Researcher: A lone tryptophan sits in a lysine-rich site on our target, RTX toxin-activating lysine-acyltransferase.

The target sequence is: MKGNSVSLYNSQITGQPYRPLSKAEVTHELGQFVETMSKSKSRQTINLASFIHWVKPAVLHRQYRFLKLSSDIEYTGYVLWGWVDDSTLLSFMTEPRFSLKPMHWNEGRNLIVVDWYAQKNNLSQIKAIYKHFTSSTNLSFKDVNICIRDSQGNVVRTNKRGLYGC

The starting minibinder is: MSKSFLDLEVEEFDDEDGNHHIVFTFKMPDGTTKVVDVAIPPDAEESDELYGRIPDFYINGEEVTMGEFFEFLDENGILDEVFDYADSR

In silico complex, binder last:
Amino acid sequence: MKGNSVSLYNSQITGQPYRPLSKAEVTHELGQFVETMSKSKSRQTINLASFIHWVKPAVLHRQYRFLKLSSDIEYTGYVLWGWVDDSTLLSFMTEPRFSLKPMHWNEGRNLIVVDWYAQKNNLSQIKAIYKHFTSSTNLSFKDVNICIRDSQGNVVRTNKRGLYGC
Amino acid sequence: MSKSFLDLEVEEFDDEDGNHHIVFTFKMPDGTTKVVDVAIPPDAEESDELYGRIPDFYINGEEVTMGEFFEFLDENGILDEVFDYADSR
């Protein structure tokens, strides 16, 4: 039982069977992303067009979740992921300022966490994200690929040993 | 539901670099001891960027990756115990 822990929440579209998205549904989700991002001291200065370009593929593929504490009314974070081929995974783990192209978001069997933002408490978010993937797929914890990057986009840390960049 | 461990001791301290350690010492049913450590950086509460707040993780004194840490905790049935404690602090 979880009284006040971080959870990942279905949106009105991710909780539904797959179907083509209307423009209104996409716009609604992009608005929720913007509202969530606007609360961040570190992210509120990001160019809006660039931010929308960054998250929109995740919305179109339904490869995102919003985060909040169960007691909160509004979202305080989000996670975006891609299913990529081996070549893209290698680039994700090694290249500075990695950017996932729209056509590559669902092209392979490797799960990468493209972006991960939360307003507070890293441990609860980390647990919630890993549990989401391991409970909804057959992946192990070590198969959830995460890269930690500095402000210049360089890979600083990964969740795997012996890959490039650390 | 029965516990996956016989006994647990928790120790918290700050190291020389200001990292806050939460060290869990589990006594397991097979007689072994599992020591796991979550070292939280000193500026974690001041940053809202998740990546800048990721702890260092140790199993029996050796640093491991985040994925290895979670897998070890889950395999030993101690994942929720560690993270529920850490979240309560």
């Amino acid at each position: 039982m979880k009284g006040n822990s971080v959870s990942l929440y279905n949106s009105q579209i991710t909780g539904q069977p797959y179907r083509p998205l209307s423009k209104a549904e996409v716009t609604h989700e992009l608005g929720q992303f913007v509202e969530t991002m606007s609360k961040s001291k570190s992210r509120q200065t990001i160019n809006l067009a660039s931010f929308i370009h960054w998250v929109k593929p995740a919305v179109l593929h339904r490869q995102y979740r919003f985060l909040k504490l169960s007691s909160d009314i509004e979202y305080t974070g989000y996670v975006l992921w891609g299913w990529v081929d081996d070549s893209t995974l290698l680039s994700f783990m090694t290249e500075p300022r990695f950017s996932l192209k729209p056509m590559h978001w669902n092209e392979g069997r490797n799960l990468i966490v493209v972006d991960w933002y939360a307003q507070k408490n890293n441990l609860s978010q980390i647990k919630a994200i890993y549990k989401h993937f391991t409970s909804s797929t057959n992946l192990s914890f070590k198969d959830v690929n995460i890269c930690i990057r500095d402000s210049q986009g360089n890979v600083v840390r990964t969740n795997k040993r012996g890959l490039y960049g650390c | 539901m029965s516990k996956s461990f016989l006994d647990l001791e928790v120790e918290e301290f700050d190291d020389e670099d200001g990292n806050h350690h939460i060290v869990f010492t589990f006594k397991m049913p097979d007689g072994t001891t599992k020591v796991v450590d979550v070292a939280i950086p000193p500026d974690a509460e001041e940053s809202d960027e998740l990546y800048g707040r990721i702890p260092d993780f140790y199993i029996n004194g050796e640093e491991v990756t985040m994925g290895e840490f979670f897998e070890f905790l889950d395999e030993n049935g101690i994942l929720d115990e560690v993270f529920d404690y850490a979240d309560s602090r």

Modeller: All structures and binding effects here are computed, and none has been tested experimentally.

Researcher: Binder Phe83, in helix 2, rests against target Leu123 and Lys127. Would Phe83 to Leu make a stronger or weaker binder?

Modeller: Stronger, by prediction, so it becomes the incumbent. Leucine keeps both partners, so the benefit may come from shifts elsewhere, such as binder Phe57 reaching target Leu123.

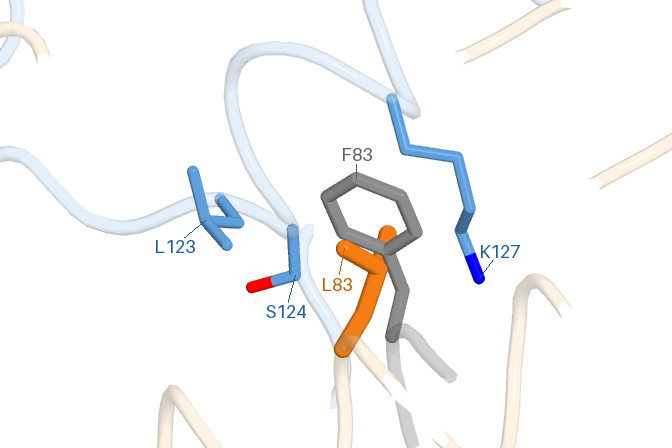
Phe83 to Leu, with the old side chain gray, the new orange, and target Leu123, Ser124 and Lys127 blue. Here and below, any dashes link polar atoms that lie close in one sampled model; the description keeps to bonds found in a majority of the models.

Researcher: Binder loop residue Asp48 touches target Ser42, while Phe70 in helix 1 meets target Ile126, Lys127, Tyr130 and Phe141. Is Asp48 to Glu with Phe70 to Leu likely to gain or lose affinity?

Modeller: Likely to gain, and both carry forward. Glu48 hydrogen-bonds to target Ser40, Ser42 and the Lys41 and Ser42 backbone, while Leu70 keeps the hydrophobic partners. Glutamate's reach may help, but the substitutions aren't separated.

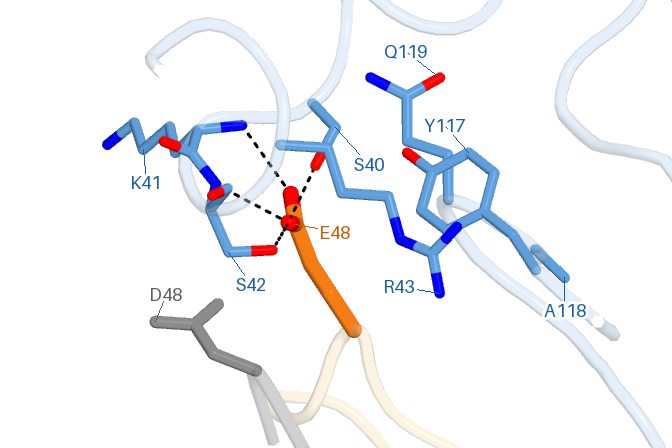
Asp48 to Glu near target Ser40, Lys41 and Ser42, with the old binder overlaid on the new pose.

Researcher: Binder Asp74, in helix 1, touches and hydrogen-bonds to target Tyr130. Is the binder worse than the incumbent after Asp74 to Trp?

Modeller: Yes, it is predicted to bind worse. Tryptophan lies against target Phe141 instead, apparently a poor exchange for that hydrogen bond.

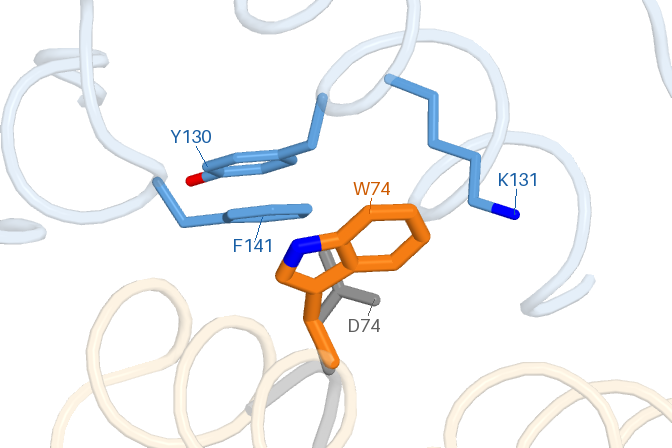
Asp74 to Trp with target Tyr130, Lys131 and Phe141.

Researcher: Binder Gly67, in helix 1, hydrogen-bonds through its backbone to target Asn159. Should I expect Gly67 to Ala to leave binding intact, or change it?

Modeller: Expect a change for the worse. Alanine touches Asn159 without those bonds, and binder Asp74 and Leu79 lose target Tyr130. The added methyl may nudge the helix.

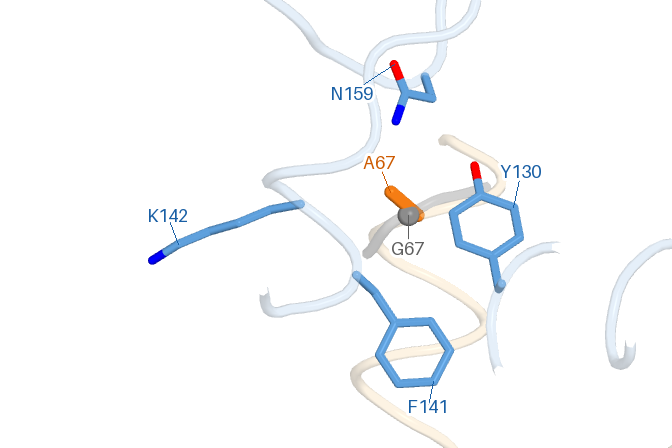
Gly67 to Ala with target Tyr130, Phe141, Lys142 and Asn159.

Researcher: Back to binder Asp74, the partner of target Tyr130. Would Asp74 to Ser lose grip?

Modeller: Yes, its predicted grip loosens greatly. Serine touches target Phe141 and leaves Tyr130. Large and small replacements both lose that hydrogen bond, suggesting the carboxylate matters.

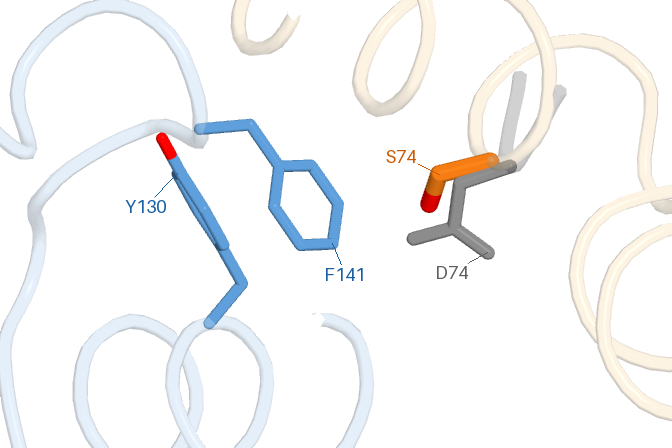
Asp74 to Ser with target Tyr130 and Phe141.

Researcher: Binder Met66, in helix 1, nestles against target Trp116, Ile126 and Ile146. Would you call Met66 to Glu stronger or weaker?

Modeller: Far weaker, as modelled. Glutamate trades those partners for target Tyr130, probably because burying a charge in that hydrophobic patch is costly.

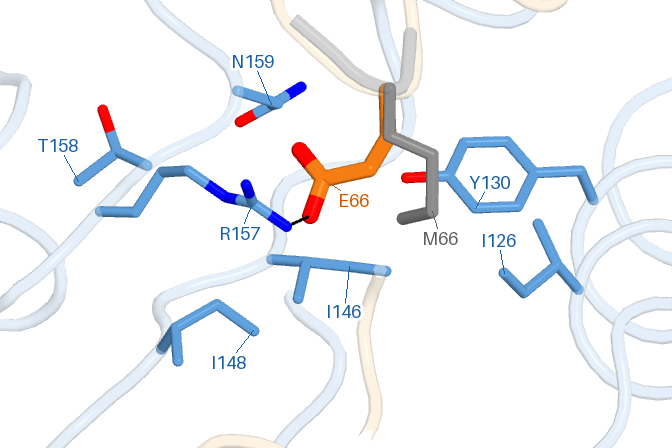
Met66 to Glu with target Ile126, Tyr130 and Ile146.

Researcher: In the binder's loops, Arg53 hydrogen-bonds to the target backbone at Ala118 and Gln119, and Thr65 does so at Asn159. Is Arg53 to Glu with Thr65 to Asp likely to gain or lose affinity?

Modeller: Likely to lose a great deal. Glu53 bonds to target Asn121 and Asp65 touches target Asn159 and Lys160, but those backbone bonds vanish. Added negative charge seemingly cannot replace them, though either substitution could be responsible.

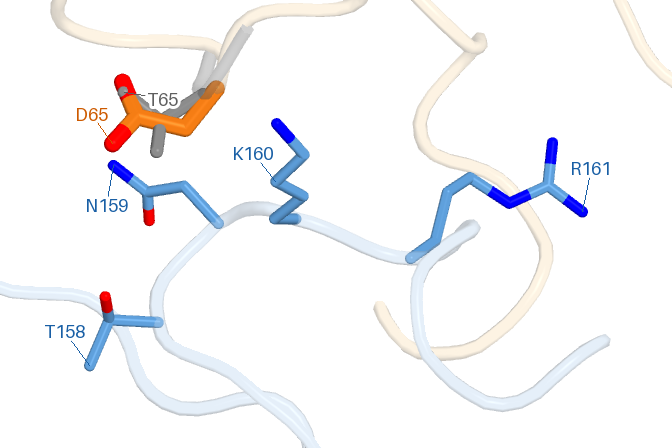
Thr65 to Asp with target Asn159, Lys160 and Arg161.

Researcher: Binder Glu48 hydrogen-bonds along the target loop from Ser40 to Ser42. Is the binder worse than the incumbent after Glu48 to Thr?

Modeller: Yes, predicted binding is much worse. Threonine touches target Ser42 and Arg43, bonding to the latter through its own backbone. It is probably too short, and lacks the carboxylate, to sustain the earlier network.

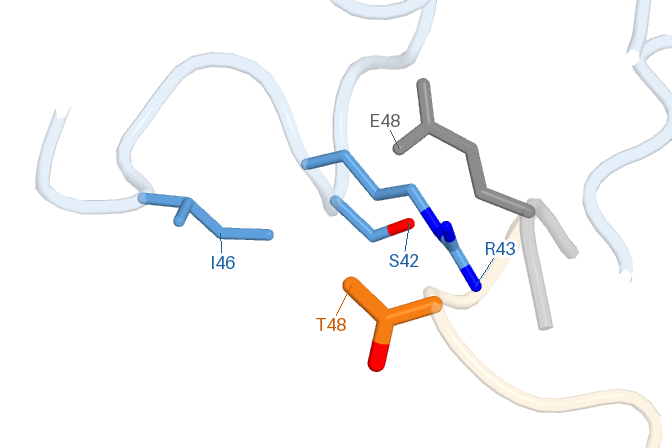
Glu48 to Thr near target Ser42 and Arg43, with the old binder overlaid on the new pose.

Researcher: Binder Ala86, in helix 2, touches target Leu123. Should Ala86 to Trp leave binding intact, or change it?

Modeller: Expect a large change for the worse. Tryptophan adds target Asn122, but binder Ile54 loses target Ile148 and binder Met66 loses target Trp116. Its bulk may unseat the interface.

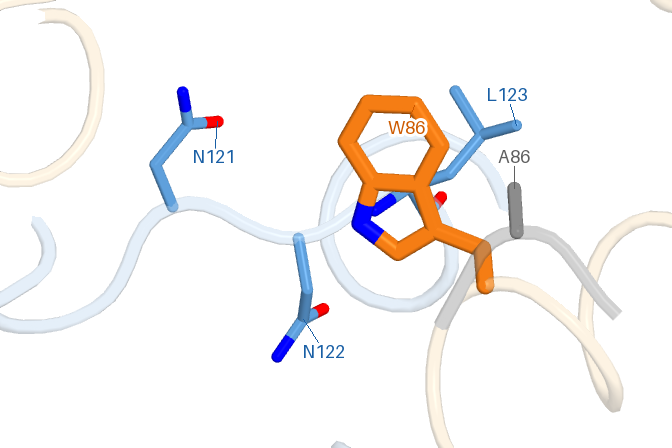
Ala86 to Trp with target Asn121, Asn122 and Leu123.

Researcher: In the incumbent, binder Leu83 now touches only target Lys127. Would reverting Leu83 to Phe lose grip?

Modeller: No, its modelled grip tightens, making this the incumbent. The ring spans target Leu123, Ile126 and Lys127. This reverses the first round, perhaps because binder Glu48 and Leu70 are now present, and the smaller Leu70 could leave room for the ring.

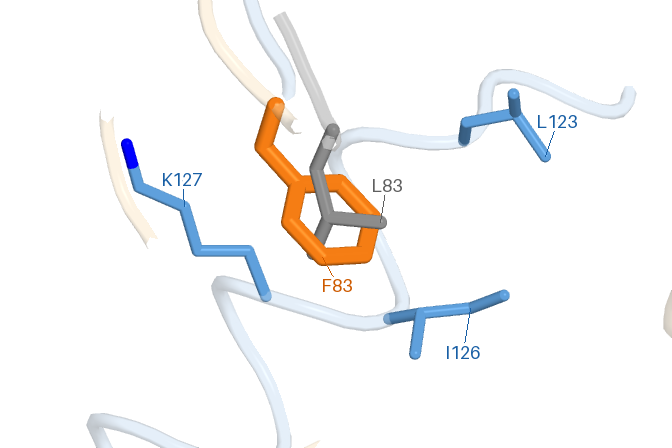
Leu83 to Phe with target Leu123, Ile126 and Lys127.

Researcher: Binder loop residue Glu45 grazes target Asn121, and Glu68 in helix 1 forms a salt bridge with target Arg161. Is Glu45 to Trp with Glu68 to Gln stronger or weaker?

Modeller: Much weaker, by prediction. Trp45 leans on Asn121, while Gln68 leaves Arg161 for target Lys142. The lost salt bridge is a plausible cause, though tryptophan may contribute.

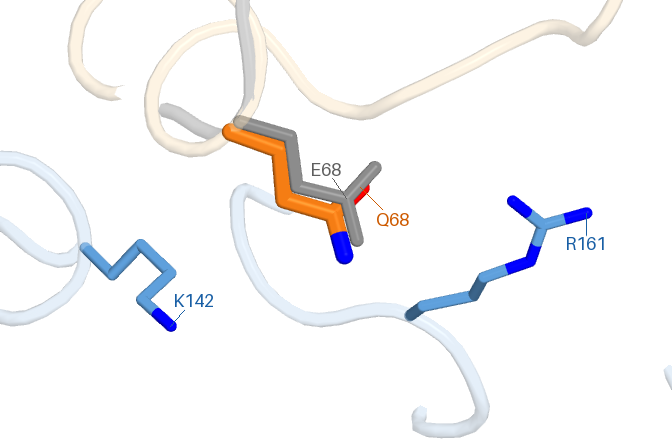
Glu68 to Gln with target Lys142 and Arg161.

Researcher: Binder loop residue Ile54 contacts target Trp116, Ile126 and Ile148, and its backbone bonds to target Arg157. Would Ile54 to Gly, with the peripheral Glu45 to Leu, gain or lose affinity?

Modeller: It is predicted to lose heavily. Leu45 reaches target Asn122, but Gly54 holds no lasting contact. Removing a hydrophobic anchor and loosening the loop probably hurts, although that substitution isn't isolated.

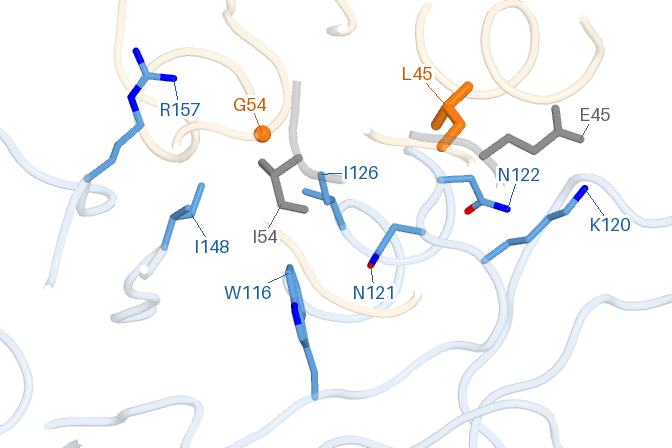
Ile54 to Gly and Glu45 to Leu with target Trp116, Asn122, Ile126, Ile148 and Arg157.

Researcher: Binder Phe57, in strand 4, only brushes target Ile126 and Arg157, as Glu45 does target Asn121. Would Glu45 to Gln with Phe57 to Ala lose grip?

Modeller: Yes, its computed grip loosens. Neither new residue stays in touch with the target, and binder Ile54 loses target Ile126. Phe57 may brace its neighbours, but the pair's effects can't be disentangled.

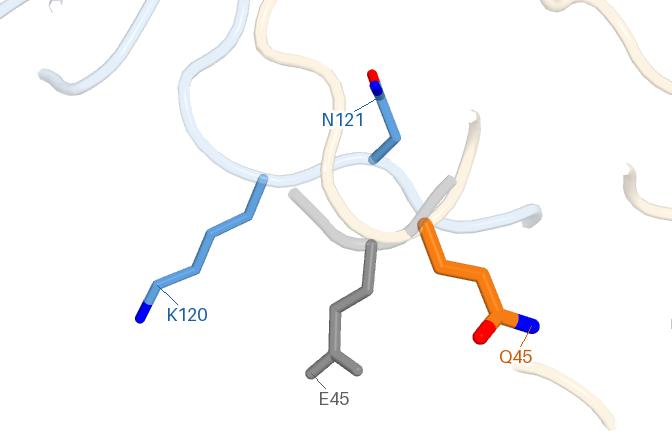
Glu45 to Gln with target Lys120 and Asn121.

Researcher: Binder Gly67 bonds to target Asn159, while Ile78 in helix 2 has no persistent target partner. Is the binder worse than the incumbent after Gly67 to Ala with Ile78 to Leu?

Modeller: No, it is predicted to bind better, and both are kept. Ala67 retains the backbone-to-backbone bond with Asn159 and adds target Phe141 and Lys142, while Leu78 stays off the target. Alanine alone hurts in the earlier round, so Leu78, the restored Phe83 or both may help accommodate it.

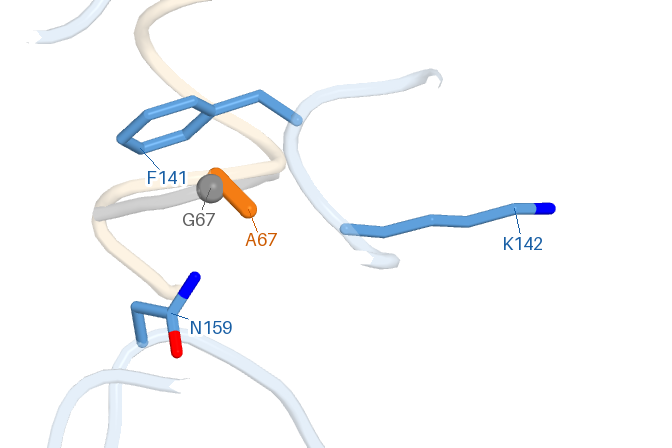
Gly67 to Ala with target Phe141, Lys142 and Asn159.

Researcher: With binder Ala67 against target Phe141 and Lys142, should Ala67 to Glu leave binding intact, or change it?

Modeller: Expect a sharp change for the worse. Glutamate keeps the backbone bond and touches target Lys142 and Lys160, but forms no salt bridge and loses Phe141. The spot probably suits something small.

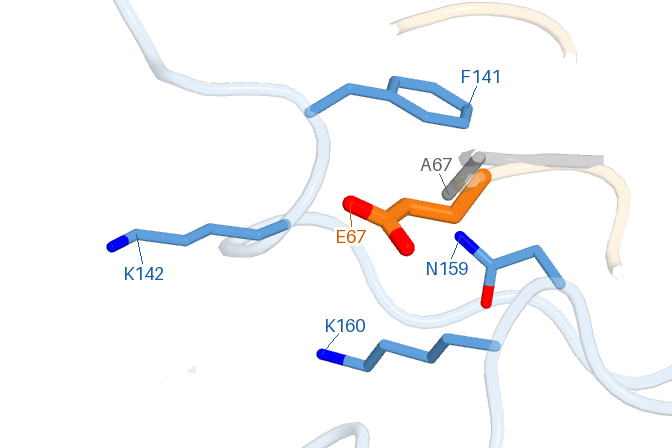
Ala67 to Glu with target Phe141, Lys142, Asn159 and Lys160.

Researcher: Which design is best overall?

Modeller: The one carrying Asp48 to Glu, Gly67 to Ala, Phe70 to Leu and Ile78 to Leu. It is predicted to bind far better than the start, with a confidently modelled interface.

Its sequence is: MSKSFLDLEVEEFDDEDGNHHIVFTFKMPDGTTKVVDVAIPPDAEESEELYGRIPDFYINGEEVTMAEFLEFLDENGLLDEVFDYADSR

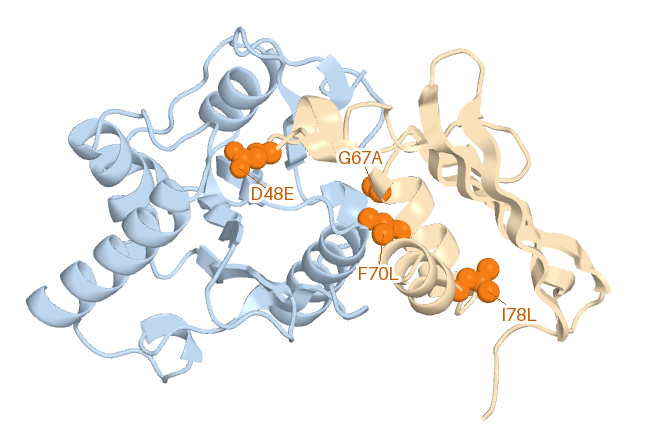
The final complex, with the target pale blue, the binder pale orange and side chains that differ from the start as orange spheres.

Researcher: What does this target want from a binder?

Modeller: The predictions favor a hydrophobic centre: binder Ile54, Met66, Leu70 and Phe83 covering target Leu123, Ile126, Tyr130, Phe141 and Ile148. Around it they favor well-placed carboxylates, with binder Glu48 at the target's Ser40 loop, Asp74 at target Tyr130 and probably Glu68 at target Arg161. The bonds from binder Arg53 and Thr65 to the target backbone also look worth keeping.

They disfavor glutamate at binder positions 66 and 67, great bulk at 86 and probably stripping the side chains at 54 or 57. The best size at 67 and 83 appears to depend on the rest of the binder, so judge those positions alongside their neighbours.